# Mutating a nanobody against an Actinoplanes DUF2867 protein

The target is a DUF2867 domain-containing protein from Actinoplanes.

Target sequence: MTTVSEIDPAPALVTLADLTPVHYRESFTLPITSPSSALPITSPSSASPITSTSGVGPARTAEQWARLVLERAPWKARAQMLTAWTLLGIPLAPPWSRTQVLGWRIVRNTPAAIVLESRAALGITARLVFHTSGTHLTQVMLVRYDHRPGRLVWSRLAPGHRRFIRSLLSRL

Starting nanobody, numbered sequentially along the chain: EVQLVESGGGLVQAGESLRLSCAASGSISSFAVAGWYRQPPGKQREGVAAIFSDGEAGYAESVKGRFAISKANAKNTVYLQMNSLRPEDTAVYYCKVASRYRPYWGQGTQVTVSS

A model of the two together, with the target as the first chain:
Amino acid sequence: MTTVSEIDPAPALVTLADLTPVHYRESFTLPITSPSSALPITSPSSASPITSTSGVGPARTAEQWARLVLERAPWKARAQMLTAWTLLGIPLAPPWSRTQVLGWRIVRNTPAAIVLESRAALGITARLVFHTSGTHLTQVMLVRYDHRPGRLVWSRLAPGHRRFIRSLLSRL
Amino acid sequence: EVQLVESGGGLVQAGESLRLSCAASGSISSFAVAGWYRQPPGKQREGVAAIFSDGEAGYAESVKGRFAISKANAKNTVYLQMNSLRPEDTAVYYCKVASRYRPYWGQGTQVTVSS
């Protein structure tokens, strides 16, 4: 049973997304089950831990979560997303590129957070953030209106987008 | 500007096969997704299959295992192989793609499956 909650975007995630100004924001969070894993006490600094090829723990990185939500969505949902983004004039990245998730360009990628960007020719720049704390997955969508048509277009799409994202996340 | 032309429809008996083609006037490698829809008599248009730019395909449950969607980028053509046809597959079949700012539909090709 997955409970998706709408929340105010965490200030740290808004800062991480690095979108200025922010004209629209939405955020959802849900609990995730992560099998028990012993977290290394080491920092990600140059004092590296002993290397292990079996470092494949059950915990997912933020990128793995983003791909699960977007690229492993049901085919009808993926077709709907790709169609909508194409109609908005978003230049989707090719699927074989490692620097994208379902066509959105990766602009920041750490184990705990990934930031995706799309730019629609109709005057919208969007930043989509996935963050994992190990116990929760948090999604943030931030939108900037670059041109007048962008505000009108997004105001029509946003309610449906909130419902759609909640539906995608609730499948986890 | 995209033009889509469907072909390959016709009248067949139950259990037979047909292959539909959708020829596009532009490069189909630039489409993130292309699909086939159908409208049975007196019913709403419904999705049948889609193919994504990486070649992955999705199918409606009612056709899974019997239909196969494919594309030939060099020919700018999307295909729907329809095997083991049933009378309930009778419909007008439409090819659809989205380009910047608008969807494009083909004109439709009739498929009639008699019992």
């Amino acid at each position: 049973m997955t409970t998706v909650s709408e929340i105010d975007p965490a200030p740290a995630l808004v800062t991480l997304a690095d979108l200025t100004p922010v004209h629209y924001r939405e955020s959802f969070t849900l609990p995730i089950t992560s099998p028990s894993s012993a977290l290394p006490i080491t920092s990600p600094s140059s004092a590296s831990p002993i290397t292990s090829t079996s470092g494949v723990g059950p915990a997912r990185t933020a990128e793995q979560w983003a791909r699960l939500v977007l690229e492993r969505a049901p085919w009808k949902a993926r077709a709907q997303m790709l169609t909508a983004w194409t109609l908005l004039g978003i230049p989707l990245a090719p699927p074989w590129s490692r620097t994208q998730v379902l066509g959105w360009r990766i602009v920041r990628n750490t184990p705990a957070a990934i930031v995706l960007e799309s730019r629609a020719a109709l005057g919208i720049t969007a930043r989509l953030v996935f963050h994992t704390s190990g116990t929760h997955l948090t999604q943030v969508m931030l939108v900037r209106y670059d041109h007048r048509p962008g505000r009108l277009v997004w105001s029509r799409l946003a309610p449906g987008h909130r419902r759609f994202i909640r539906s995608l996340l609730s499948r986890l | 500007e995209v033009q889509l032309v469907e072909s390959g429809g016709g009248l067949v008996q139950a259990g037979e096969s047909l292959r539909l083609s959708c020829a596009a006037s532009g490069s189909i490698s630039s489409f993130a997704v292309a699909g086939w829809y159908r409208q049975p008599p007196g019913k709403q248009r419904e999705g049948v299959a889609a193919i994504f730019s990486d070649g992955e395909a999705g199918y409606a449950e009612s056709v899974k295992g019997r239909f196969a969607i494919s594309k030939a980028n060099a020919k700018n053509t999307v295909y729907l192989q329809m095997n083991s046809l049933r009378p309930e597959d009778t419909a007008v079949y439409y090819c659809k793609v989205a380009s910047r700012y608008r969807p494009y539909w083909g004109q439709g090709t009739q498929v009639t499956v008699s019992s």

Every structure and outcome here is a computer prediction, with nothing measured at the bench.

## A98I

How would A98I change the interaction with the target? It would greatly strengthen it, the model predicts.

In CDR3, alanine sits against target T83 and T86. Isoleucine also reaches L82, probably filling spare room along this helix. The pose shifts: the binder gives up contacts with target A79 and P95, while its K96 and R100 gain hydrogen bonds to T83 and L92, respectively. This mutant becomes the baseline.

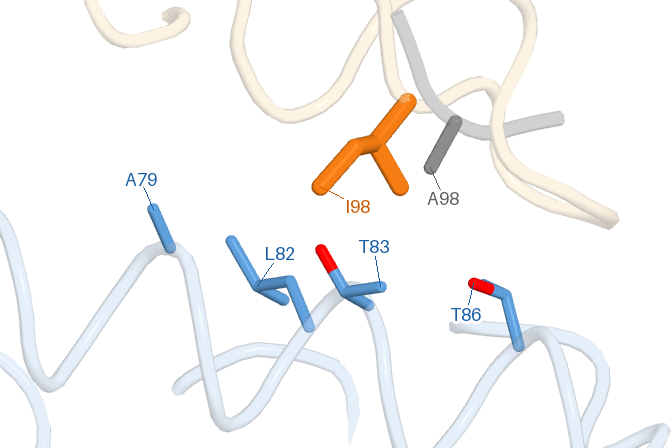
A98I by target A79, L82, T83 and T86, with the old binder laid onto the new pose (old side chain gray, new orange, target blue). Only one of the repeated predictions is pictured each time, with dashes for its possible hydrogen bonds; the text counts only contacts that most of the models share.

## A32L/E56D

With A32L/E56D, is binding tightened or loosened? Tightened, by the look of the prediction.

CDR1's leucine extends alanine's contact with target L82 to L92 and P95, a good match for a hydrophobic side chain. CDR2's shorter acid keeps the salt bridge to target R78, while binder I98 loses T86. Either mutation could be responsible, and both join the baseline.

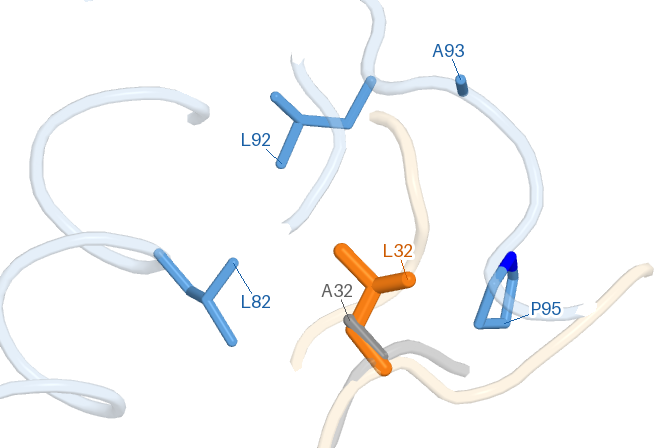
A32L beside target L82, L92, A93 and P95.

## Y59F

Does Y59F bind less well than the baseline? No, it is predicted to bind about as well.

This CDR2 residue hydrogen-bonds to target W75 through its backbone, so the tyrosine hydroxyl seems dispensable. The baseline keeps Y59.

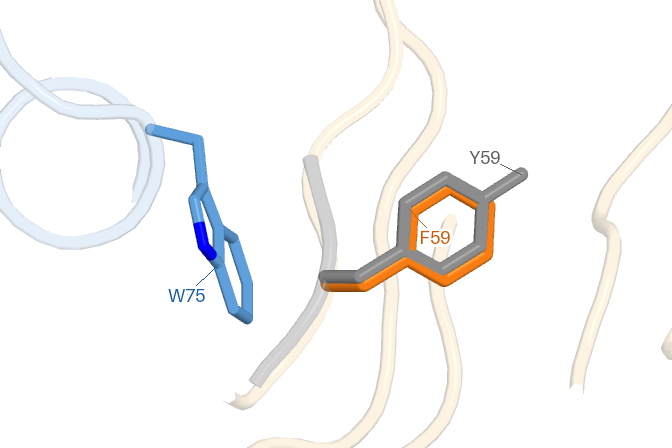
Y59F beside target W75.

## G58S/K96H

What should we expect from G58S/K96H? Expect much weaker binding.

G58 in CDR2 only grazes target W75, while K96 in CDR3 hydrogen-bonds to target T83. The model cannot place the mutant reliably. Histidine may fall short of T83, or serine may disturb a spot suited to glycine. Neither is kept.

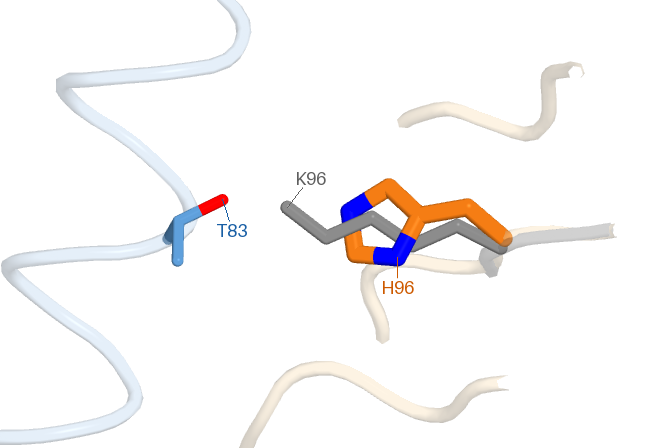
K96H near target T83, with the mutant laid onto the earlier pose.

## S30N/R100T

How would S30N/R100T affect the interaction? It would sharply weaken it in the model.

In CDR1, S30 has no steady contact, and asparagine merely brushes target W96. In CDR3, threonine keeps the backbone pairing with target L92 and rests against that residue, but loses arginine's side-chain hydrogen bond to the L92 backbone and its contact with P94. Those losses are the likelier cause, though untested alone. The baseline stands.

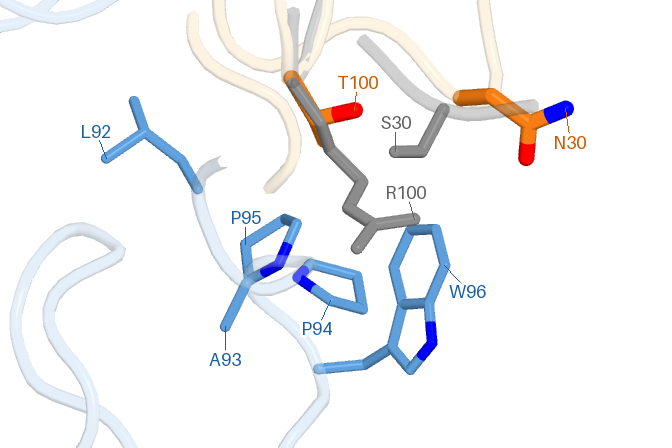
R100T and S30N along target residues L92 to W96.

## F52H/Y59K

Does F52H/Y59K tighten or loosen binding? The prediction is far looser.

The baseline's F52, in CDR2, lies against target W75 and R78, and Y59 bonds to W75. With both replaced, no dependable pose emerges. The more polar histidine may suit that surface poorly, but lysine could share the blame. Both are dropped.

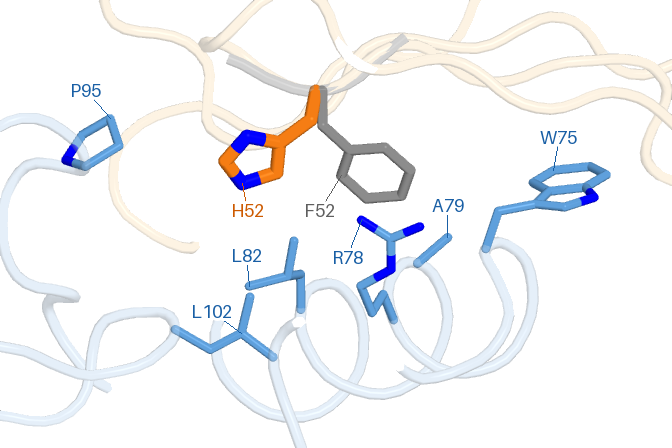
F52H among target W75, R78, A79, L82, P95 and L102, with the mutant laid onto the earlier pose.

## Y59I

Is Y59I a weaker binder than the baseline? No, its computed binding is about equal.

The backbone hydrogen bond to target W75 fades to a light touch, suggesting that neither this bond nor the aromatic ring is essential. Y59 stays.

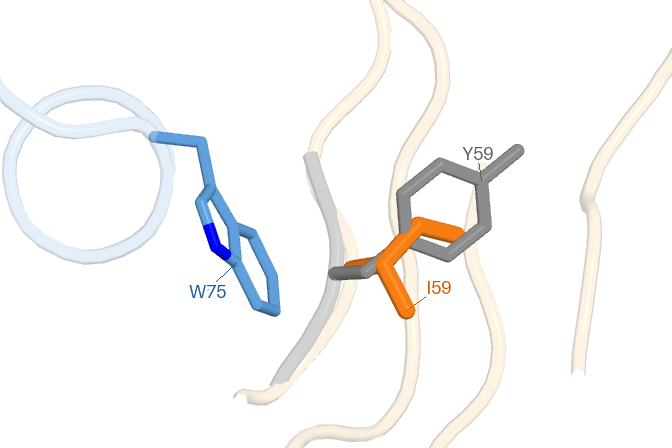
Y59I next to target W75.

## Y59N/R100K

What happens with Y59N/R100K? Expect a steep drop in binding.

The contacts of Y59 with target W75, and of R100 with target L92 and P94, give way to an uncertain pose. Lysine keeps the charge but lacks arginine's flat, hydrogen-bonding guanidinium group. That may be the problem, although only hydrophobic replacements at 59 have proved harmless. The pair is discarded.

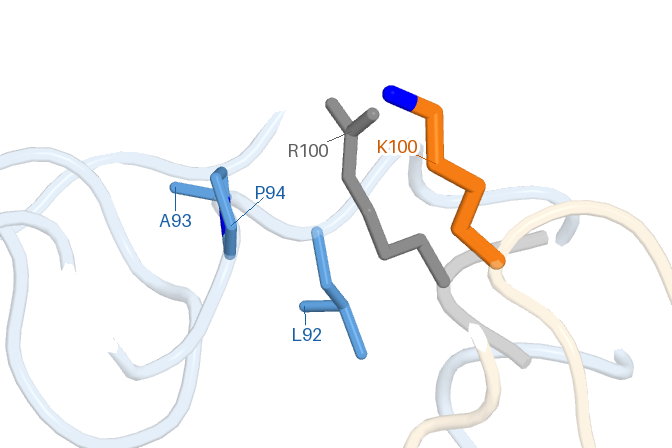
R100K beside target L92, A93 and P94.

## G58E

What would G58E do to the interaction? It would weaken it severely, according to the model.

Glycine's faint contact with target W75 looks unimportant, yet this mutation alone leaves no convincing pose. Perhaps a side chain crowds the site, or the backbone needs glycine's flexibility; either would also fit G58S/K96H. G58 remains.

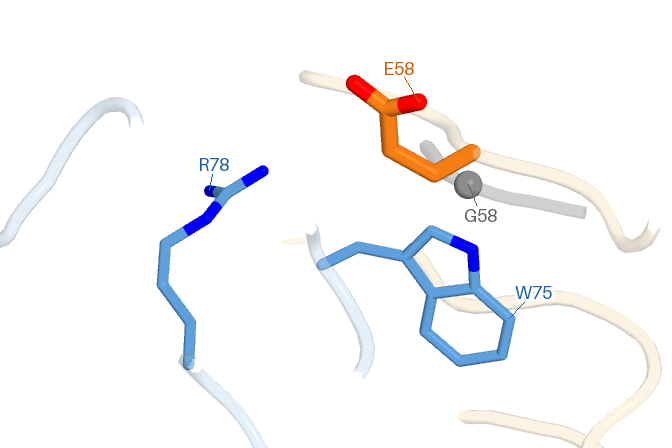
G58E near target W75 and R78.

## V33M

With V33M, is the grip tighter or looser? Tighter, as modelled.

Valine in CDR1 touches target L82, whereas methionine reaches A79. Binder F52 picks up L82, and binder L32 lets go of P95. A long, flexible side chain plausibly fits the space over the small alanine better. M33 enters the baseline.

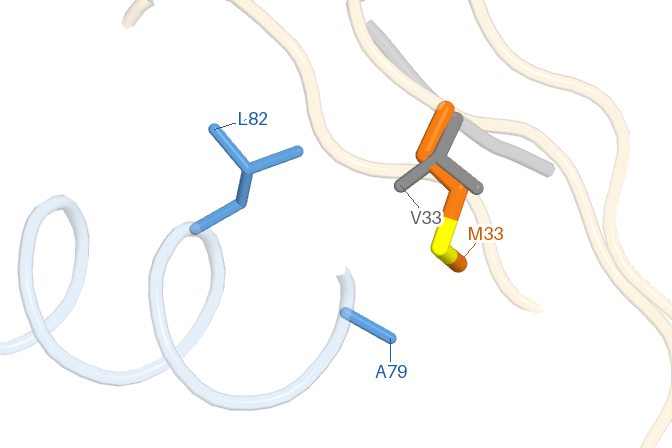
V33M beside target A79 and L82.

## F52Q/S99N

Does F52Q/S99N bind less well than the baseline? Yes, far less well in the prediction.

F52 covers target W75, R78 and L82, while S99 in CDR3 just skims T86. Neither replacement holds a steady contact, and the pose moves. Losing the ring is the natural suspect, though this pair cannot establish it. Neither is adopted.

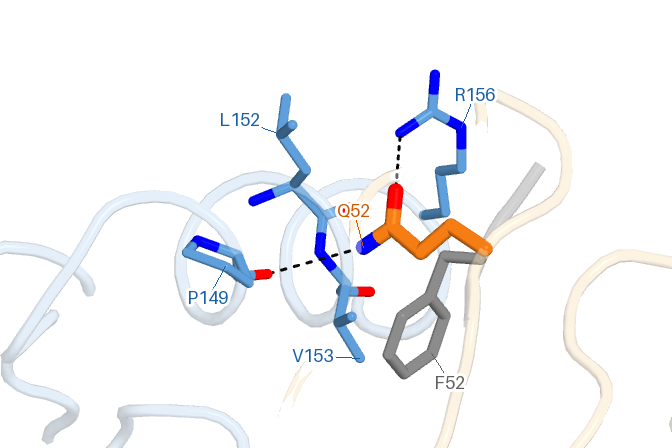
F52Q with target P149, L152, V153 and R156, the old binder laid onto the new pose.

## I98L

What should we expect from I98L? Expect weaker binding.

Leucine keeps isoleucine's contacts with target L82 and T83 and adds T86, while binder L32 regains P95. However, binder R100 loses its backbone pairing with L92 and its contact with A93, and Y101 leaves P91. Isoleucine's branching may hold CDR3 better against that target loop. I98 stays.

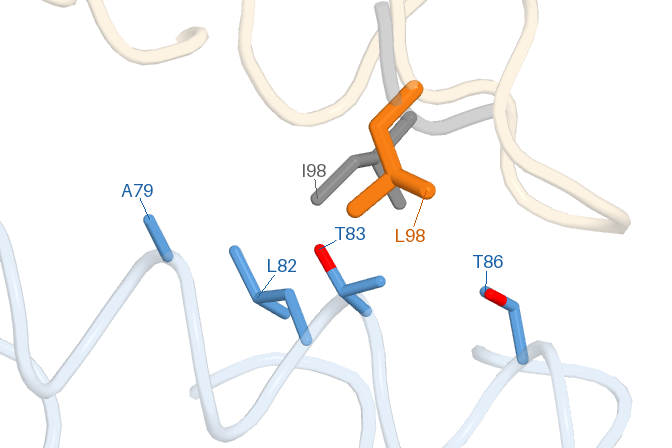
I98L by target A79, L82, T83 and T86.

## F52G

How would F52G change the interaction? It is predicted to weaken it drastically.

Glycine removes the ring that covers target W75, R78 and L82, and the model finds no trustworthy pose. This single mutation supports the idea that losing phenylalanine also hurt the F52H and F52Q pairs. F52 is retained.

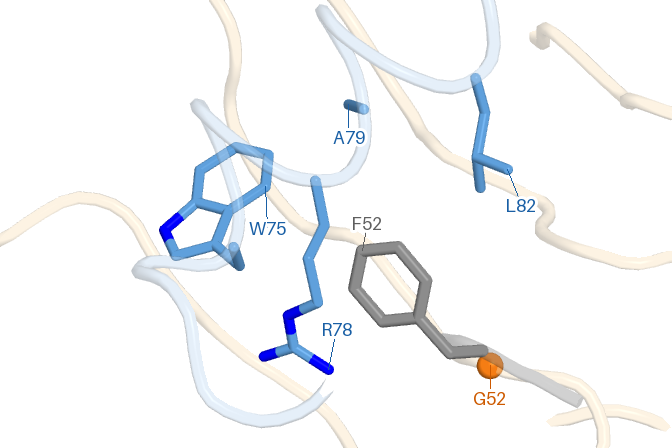
F52G facing target W75, R78, A79 and L82, with the mutant laid onto the earlier pose.

## D56L

Does D56L tighten or loosen binding? It loosens it greatly, by the model's account.

Leucine cannot replace aspartate's salt bridge to target R78, and the pose becomes uncertain. Both aspartate and glutamate make that bridge, so negative charge is probably what counts. D56 stays.

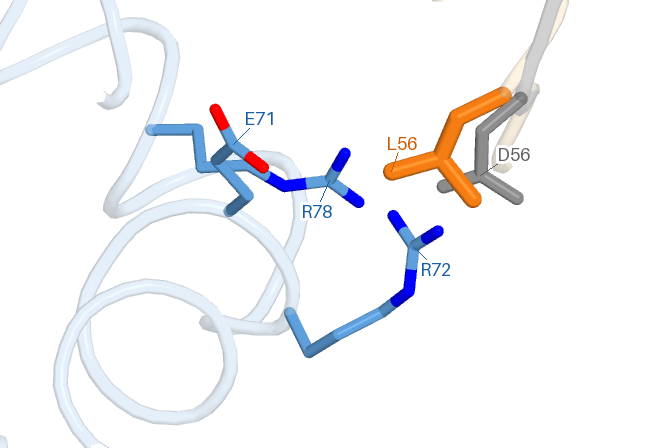
D56L near target E71, R72 and R78, with the mutant laid onto the earlier pose.

## S99T

Does S99T fall short of the baseline? No, predicted binding is much the same.

Serine and threonine both only graze target T86, so the added methyl group apparently has little to do. The baseline keeps S99.

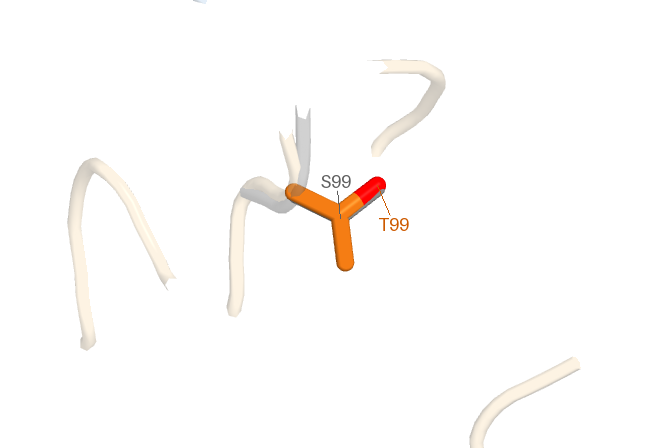
S99T, with no target residue close enough to draw.

## M33W

What would you expect of M33W? Expect much weaker binding.

Tryptophan keeps methionine's contact with target A79 and adds L82. Binder L32 regains P95, but F52 loses L82. These exchanges hardly explain so large a drop, though the rigid ring may crowd its neighbors. M33 is kept.

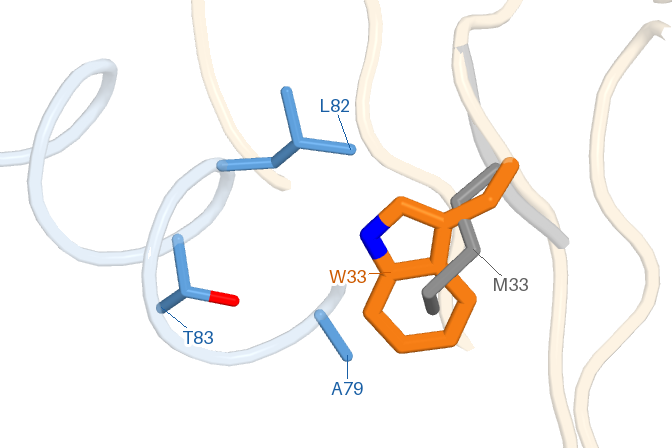
M33W beside target A79, L82 and T83.

## What this target wants

The best design is A32L/V33M/E56D/A98I, with a confidently modelled interface and far better predicted binding than the start.

Final sequence: EVQLVESGGGLVQAGESLRLSCAASGSISSFLMAGWYRQPPGKQREGVAAIFSDGDAGYAESVKGRFAISKANAKNTVYLQMNSLRPEDTAVYYCKVISRYRPYWGQGTQVTVSS

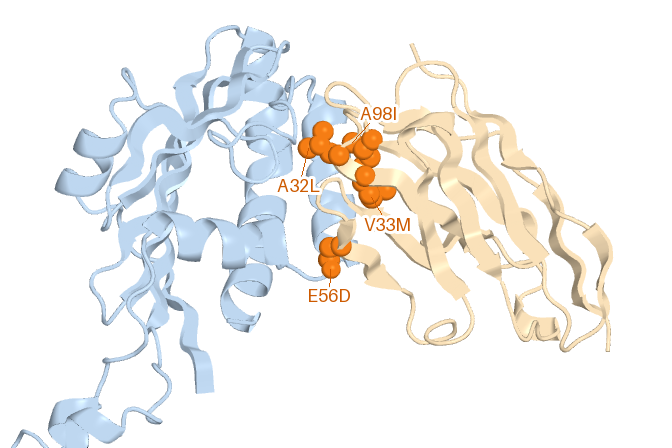
The final complex, target pale blue and binder pale orange, with side chains that differ from the start as orange spheres.

The predictions favor well-fitted hydrophobic side chains along the target helix from W75 to T83: phenylalanine at binder position 52, methionine at 33 and isoleucine at 98. Leucine at 32 links target L82 and L92, though it was only tested in a pair.

Around that core, they favor an acid at binder 56 for target R78, and glycine at 58. Binder R100, bonded to the target's L92 backbone, and K96, bonded to T83, also look worth keeping, but were only replaced alongside other mutations. There is more freedom at binder 59, which accepts phenylalanine or isoleucine, and at 99, which accepts threonine.

The predictions argue against removing the ring at 52 or the charge at 56, and against chasing extra contacts for their own sake: tryptophan at 33 and leucine at 98 each touch more of the target, yet fare worse.